# Mutating a nanobody against a putative methyltransferase

The target was a putative S-adenosylmethionine-dependent methyltransferase from Lactobacillales.

Target sequence: MANLDLQFADKRKYDHVLDIGVGNGATTKYISTHFFCNSIIGIDISEKAIEQAKTKNLENNIRFEKRDIKETQYPSESFELICAFQNHFHWEDLHQSFLEIKRIMSKDGILL

Starting nanobody, numbered sequentially along the chain: DVQLVESGGGLVQPGGSLRLSCAASESIFKNNPMAWYRQGPGEQRELVAVIYVDGFALYADSVKGRFTISRDNAKNMVYLLMSNLRPEDTAVYYCNRLGGSPWGQGTQVTVSS

Structure prediction before any mutation:
């Protein structure tokens, strides 16, 4: 996690941002402070991780939810920025996860 | 008998407005995110908007800025205010808890010139 290089050449404002695989919430907090975001949702399949992230992050525009990235149940094209900093996907799960990411990412959205 | 009762649909001209209502049983509504879905002719049902208990809402890009979802937690009601309607919005509209079943009968919205 150290030295995540979330560089942007411009100051684009993102409406809804999704952070996948949040662990303890550190990357979600980093995103909230380095991007102009109206809201950020952090998801993880681990309920324990979500509980820890909630206790460590109390900002009003950040939500944490237990969700499986393969089937998030979010509306299509609702996220302008999706961050997936965890590297624990295996090949089979990566395909399903990518299809769902593509579905929920807005047409001009960015995957980091 | 678990019930989802959608109402408020109708025939409207492009650019018009409609307000859909959904009465949900307590078991479906309480403490759950609630959603509106729609299904056009020959299409799969798609999620249009979701609203959480605290009022946070997400919208499909196709309706963002034109539709507003709201809820009345005291009355177990969910609403969808639809503005600037387009022919592409023609569908049967259903409400449910997010990811839920079974479905109500839905309410037909028809937008025609």
């Amino acid at each position: 996690m150290a030295n995540l290089d979330l560089q942007f050449a411009d100051k684009r404002k993102y409406d809804h941002v999704l952070d996948i695989g949040v662990g303890n919430g550190a990357t979600t907090k980093y995103i909230s402070t380095h991007f102009f975001c109206n809201s950020i949702i952090g998801i993880d399949i681990s309920e324990k991780a979500i509980e820890q992230a909630k206790t460590k992050n109390l900002e009003n525009n950040i939500r944490f939810e237990k969700r499986d990235i393969k089937e998030t149940q979010y509306p299509s094209e609702s996220f302008e920025l999706i961050c997936a900093f965890q590297n624990h996907f295996h090949w089979e799960d990566l395909h399903q996860s990518f299809l769902e990411i593509k579905r929920i990412m807005s047409k001009d959205g960015i995957l980091l | 008998d678990v019930q989802l009762v959608e109402s408020g649909g109708g025939l409207v001209q492009p650019g018009g407005s409609l307000r859909l209502s959904c009465a949900a049983s307590e078991s479906i509504f309480k403490n759950n995110p609630m959603a509106w879905y729609r299904q056009g002719p020959g299409e799969q049902r798609e999620l249009v908007a979701v609203i959480y208990v605290d009022g946070f809402a997400l919208y499909a890009d196709s309706v963002k800025g034109r539709f507003t979802i709201s809820r009345d937690n005291a009355k177990n009601m969910v609403y969808l205010l639809m503005s600037n309607l387009r022919p592409e919005d023609t569908a049967v509209y259903y409400c449910n808890r997010l990811g839920g079943s079974p479905w109500g009968q839905g309410t037909q919205v028809t937008v025609s010139s």

All structures and binding outcomes described here were computed rather than measured.

## Candidate 1: L58→F

Computed against the starting design, the first incumbent, L58→F was strongly negative for binding. In the binder's CDR2, L58 had rested against target H16, Y74 and P75. With phenylalanine there, the nanobody could not be placed reliably, suggesting that a larger, rigid ring fitted this space less well than branched leucine.

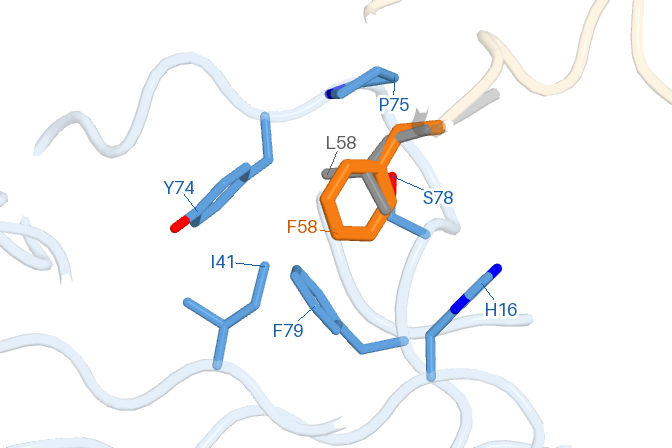
L58→F near target H16, Y74 and P75, with the old side chain gray, the new one orange and target residues blue. Here and below, any dashes link polar atoms that lie close in one sampled model; some don't hold up in repeat predictions, and the text doesn't count them.

## Candidate 2: F56→R

All told, the F56→R variant was predicted to bind far more weakly than the incumbent. Binder F56, also in CDR2, had lain across H16, S39, I41 and R63 on the target's strands. The variant gave no dependable binding geometry. Arginine probably sacrificed the ring's packing while bringing positive charge toward target R63.

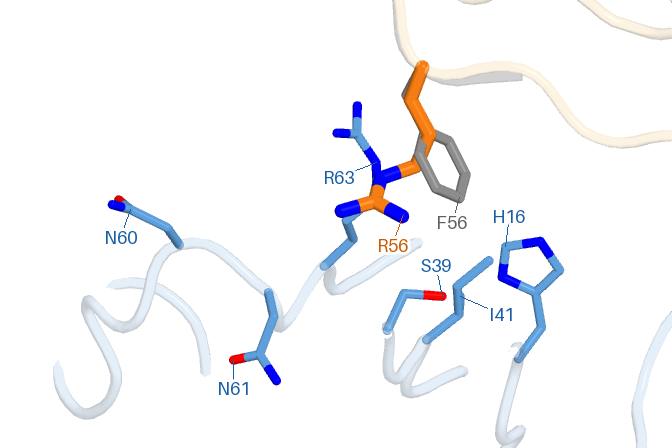
F56→R laid onto the incumbent's pose, near target H16, S39, I41 and R63.

## Candidate 3: F56→L

Once F56→L was made, the binder was expected to grip the target much more loosely than the incumbent did. Its position became uncertain, so no new contacts could be assigned. Leucine preserved hydrophobicity, which implied that the patch around target H16 and I41 also required phenylalanine's size or flat shape.

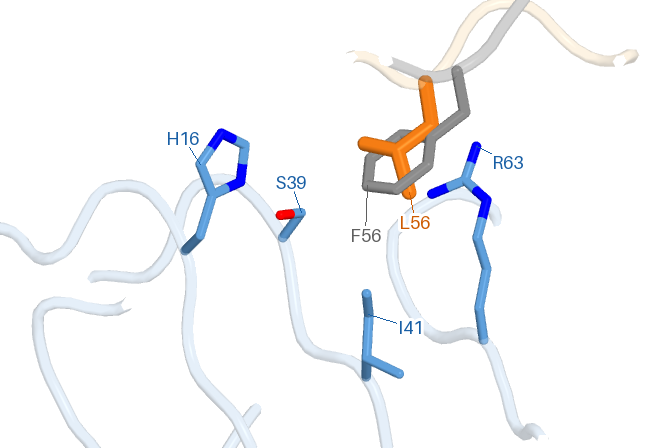
F56→L beside target H16, S39, I41 and R63.

## Candidate 4: L98→E

With L98→E introduced, predicted affinity fell sharply. Binder L98, in CDR3, had leaned on target Q73, whereas the glutamate variant had no trustworthy placement. A carboxylate is costly to strip of water, and it may have been a poor substitute for nonpolar packing against this loop.

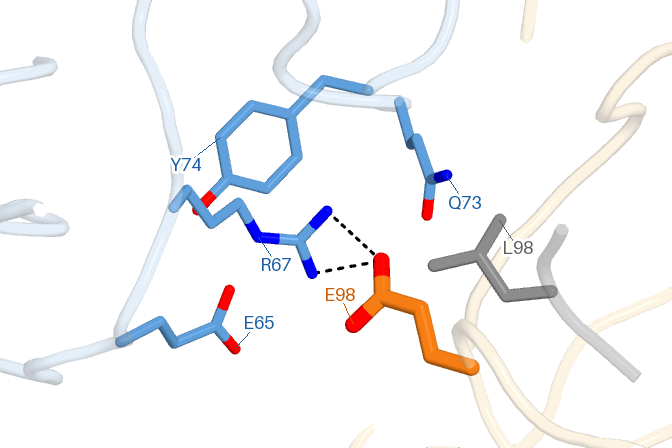
L98→E with target E65, R67, Q73 and Y74.

## Candidate 5: Y52→E

The modelled outcome of Y52→E was a greatly destabilized complex. In the binder's CDR2, Y52 had both packed against target E65 and hydrogen-bonded to it. No convincing arrangement emerged with glutamate. Loss of the bulky, uncharged side chain was a plausible cause, perhaps compounded by repulsion from target E65.

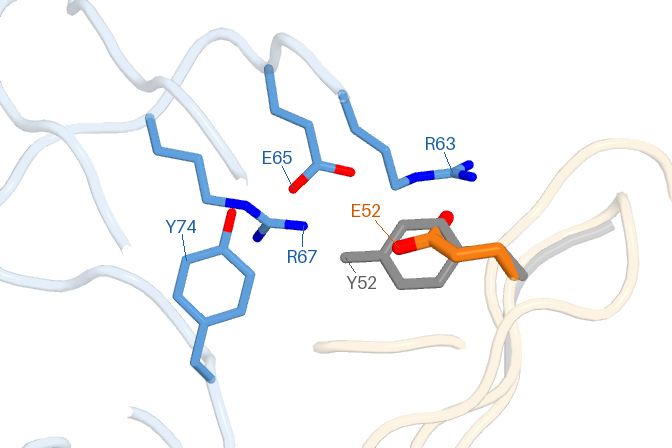
Y52→E overlaid on the incumbent's pose, with target R63, E65, R67 and Y74.

## Candidate 6: Y52→S

Compared with the incumbent, Y52→S was computed to be very unfavorable for binding. Serine retained a hydroxyl, but the nanobody's orientation was left unresolved. So short a side chain probably could not reproduce tyrosine's reach or its packing against target E65.

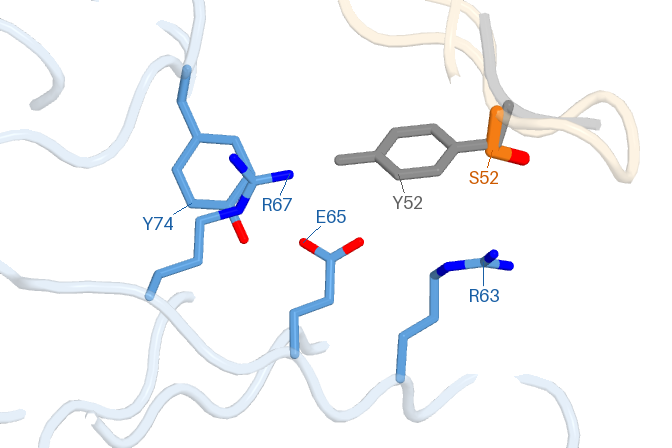
Y52→S superimposed on the incumbent's pose, near target R63, E65, R67 and Y74.

## Candidate 7: G99→N

Overall, the G99→N variant bound far more weakly in the prediction. Binder G99, in CDR3, had only grazed target Q73, so that contact hardly explained why the variant lacked a reliable pose. Glycine may have allowed a backbone shape or a close approach that a side chain hindered.

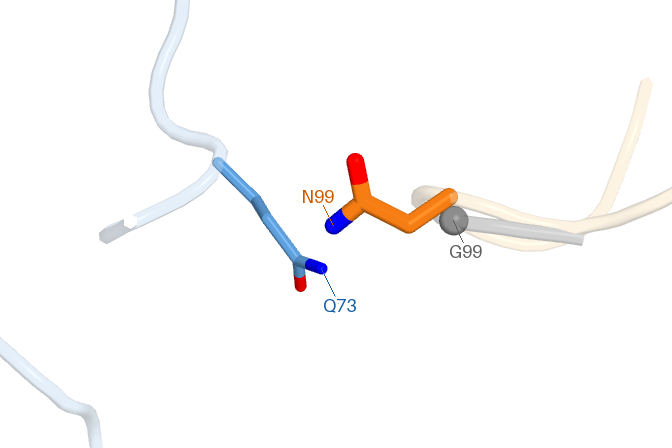
G99→N next to target Q73.

## Candidate 8: Y52→L

Once Y52→L was made, the binder was predicted to hold the target about as tightly as the incumbent did. Leucine gave up the hydrogen bond to target E65 but packed against target I41, R63 and E65. Elsewhere, binder D54 gained packing with target R63, as did binder L98 with target Y74. In exchange, binder L47 lost its packing with target Y74, binder D61 its backbone hydrogen bond to target S76, and binder K64 its salt bridge to target D15.

These changes apparently balanced, suggesting that nonpolar bulk mattered more at binder position 52 than the hydroxyl did. The mutation was not carried forward.

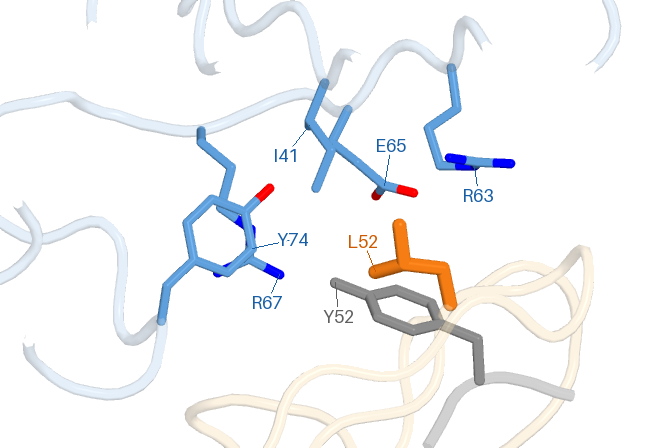
Y52→L among target I41, R63, E65, R67 and Y74.

## Candidate 9: L58→P

With L58→P in place, computed affinity dropped steeply. No well-defined interface remained to compare with leucine's contacts at target H16, Y74 and P75. Proline has less reach, constrains the backbone and lacks an amide hydrogen, so it could have both removed packing and distorted CDR2.

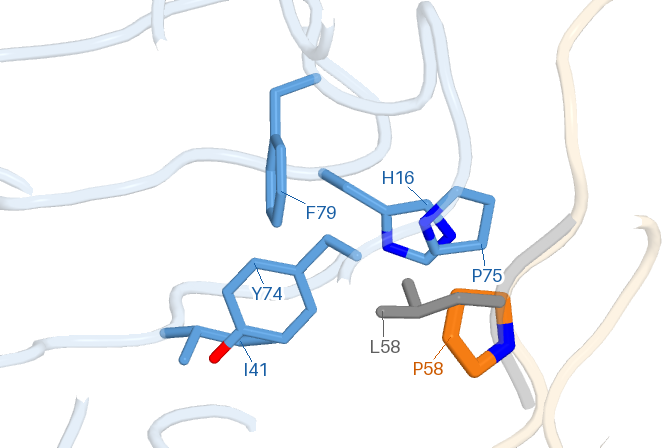
L58→P laid onto the incumbent's pose, near target H16, Y74 and P75.

## Candidate 10: F56→Y

The predicted effect of F56→Y was to destabilize the complex severely. Only a hydroxyl had been added to the ring that lay on target H16, S39, I41 and R63, yet the binding mode became uncertain. The site may have lacked either room for that group or a hydrogen-bond partner for it.

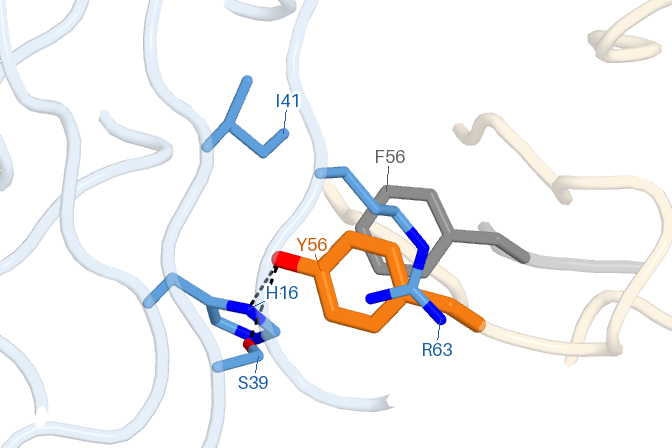
F56→Y with target H16, S39, I41 and R63.

## Candidate 11: G99→R

Computed against the incumbent, G99→R came out heavily negative for binding. Where glycine had brushed target Q73, arginine yielded no credible docked arrangement. Together with the asparagine result, this suggested that this point in CDR3 needed glycine's smallness or flexibility.

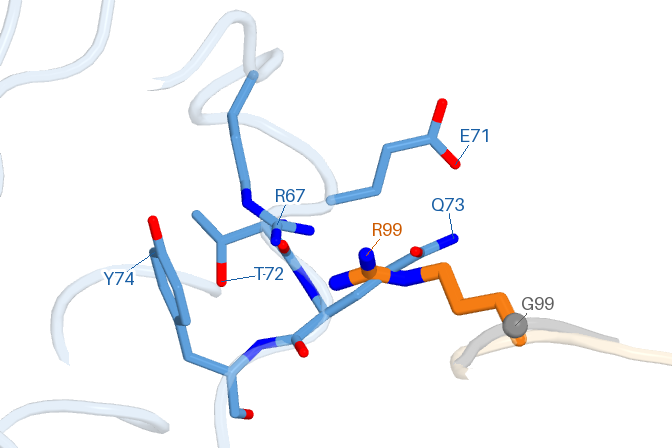
G99→R overlaid on the incumbent's pose, near target R67, E71, T72, Q73 and Y74.

## Candidate 12: K30→S

All told, the K30→S variant was predicted to bind the target more strongly. The mutation replaced a long, positive side chain in the binder's CDR1 with a small, neutral one. Neither made persistent contact with the target, so the contacts did not explain the gain. This candidate became the incumbent, and S30 was carried forward.

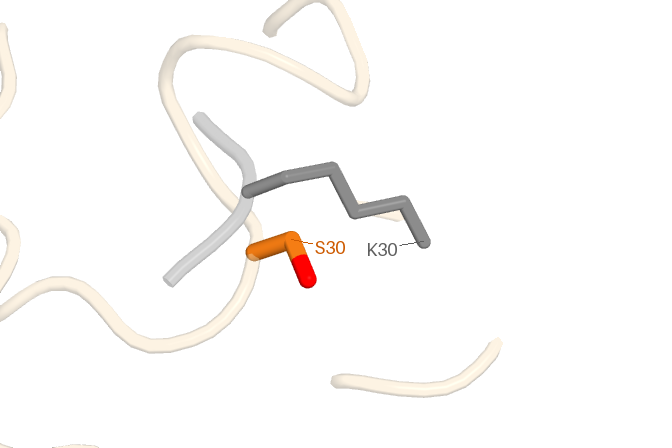
K30→S, with no target residue close enough to be drawn.

## Candidate 13: L58→F

Once L58→F was made in the new incumbent, the binder was expected to grip far more loosely. Leucine had still been seated against target H16, Y74 and P75, and phenylalanine again left the pose in doubt. Binder S30 evidently did not compensate for what was probably a poor fit.

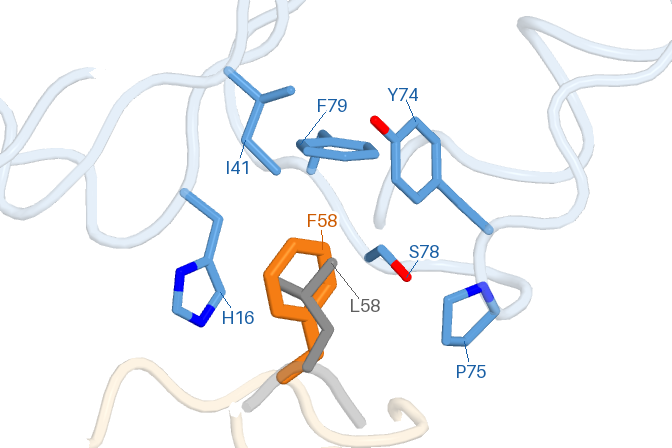
L58→F among target H16, I41, Y74, P75, S78 and F79.

## Candidate 14: F56→L

With F56→L introduced alongside S30, modelled affinity fell far below the incumbent's. The ring's contacts with target H16, S39, I41 and R63 again had no dependable replacement. The same result in both backgrounds strengthened the inference that this surface needed phenylalanine's shape.

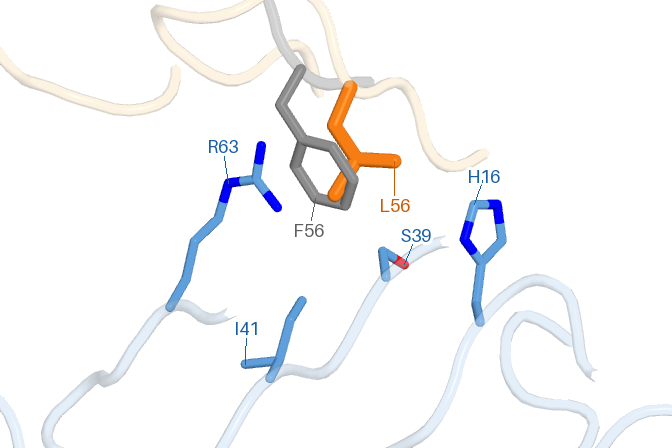
F56→L near target H16, S39, I41 and R63.

## Candidate 15: P33→E

The computed outcome of P33→E was a much more stable complex. Binder P33, in CDR1, had made no lasting target contact, while the new glutamate sat near target E65. That pairing of like charges would ordinarily be unfavorable and did not explain the improvement.

Longer-range attraction to target R67 or release of proline's backbone constraint might have contributed, but no candidate separated these possibilities. The variant became the incumbent, carrying both S30 and E33.

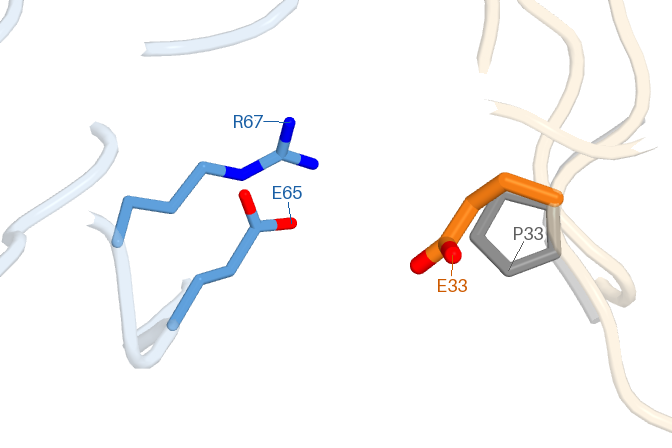
P33→E with target E65 and R67.

## Candidate 16: Y52→K

Set against the incumbent, Y52→K was predicted to be strongly negative for binding. Lysine replaced tyrosine's hydrogen bond and packing at target E65 with a salt bridge, but it also came near positively charged target R67, and the nanobody shifted on the target. The salt bridge apparently could not repay that repulsion and the loss of uncharged bulk.

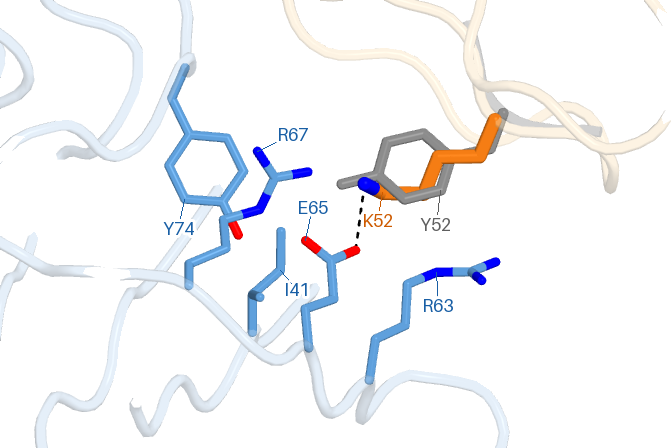
Y52→K among target I41, R63, E65, R67 and Y74.

## Candidate 17: Y59→F

On balance, the Y59→F variant bound about as well as the incumbent in the prediction. At this binder CDR2 position, both rings only skimmed target P75, S76 and S78, so the hydroxyl seemed to contribute little. The incumbent stayed, retaining Y59.

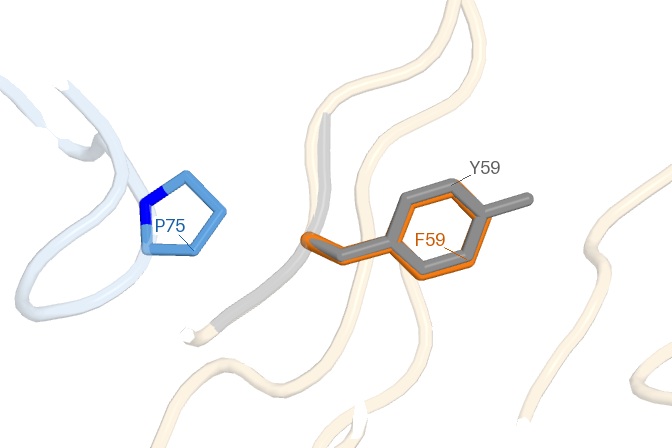
Y59→F beside target P75.

## The resulting design

The best design combined K30→S and P33→E. It was predicted to bind far better than the starting nanobody, through a confidently modelled interface that preserved the original contacts.

Final sequence: DVQLVESGGGLVQPGGSLRLSCAASESIFSNNEMAWYRQGPGEQRELVAVIYVDGFALYADSVKGRFTISRDNAKNMVYLLMSNLRPEDTAVYYCNRLGGSPWGQGTQVTVSS

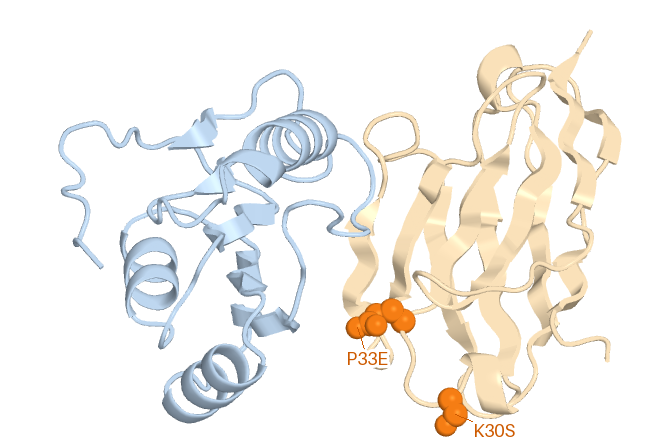
The whole final complex, with the target pale blue, the binder pale orange and the side chains from K30→S and P33→E as orange spheres.

## What this target wanted from a binder

The predictions favored an interface built on closely fitted hydrophobic side chains in CDR2. Binder position 56 did best as phenylalanine against target H16, S39, I41 and R63, and position 58 as leucine against target H16, Y74 and P75. Binder position 52 called for a bulky, uncharged residue beside target E65, with tyrosine and leucine both serving.

Around this core, binder L47 and V50 met target P75, and binder L98 met target Q73. Salt bridges joined binder D54 to target R63 and binder K64 to target D15, while binder D61 made a backbone hydrogen bond to target S76. Of these supporting residues only L98 was mutated, so the preferences of the others remained untested.

In the binder's CDR1, the predictions favored serine at 30 and glutamate at 33, although direct contacts explained neither. They argued against resizing or adding polarity to binder F56, placing phenylalanine or proline at 58, using small or charged residues at 52, introducing glutamate at 98, and replacing the glycine at 99.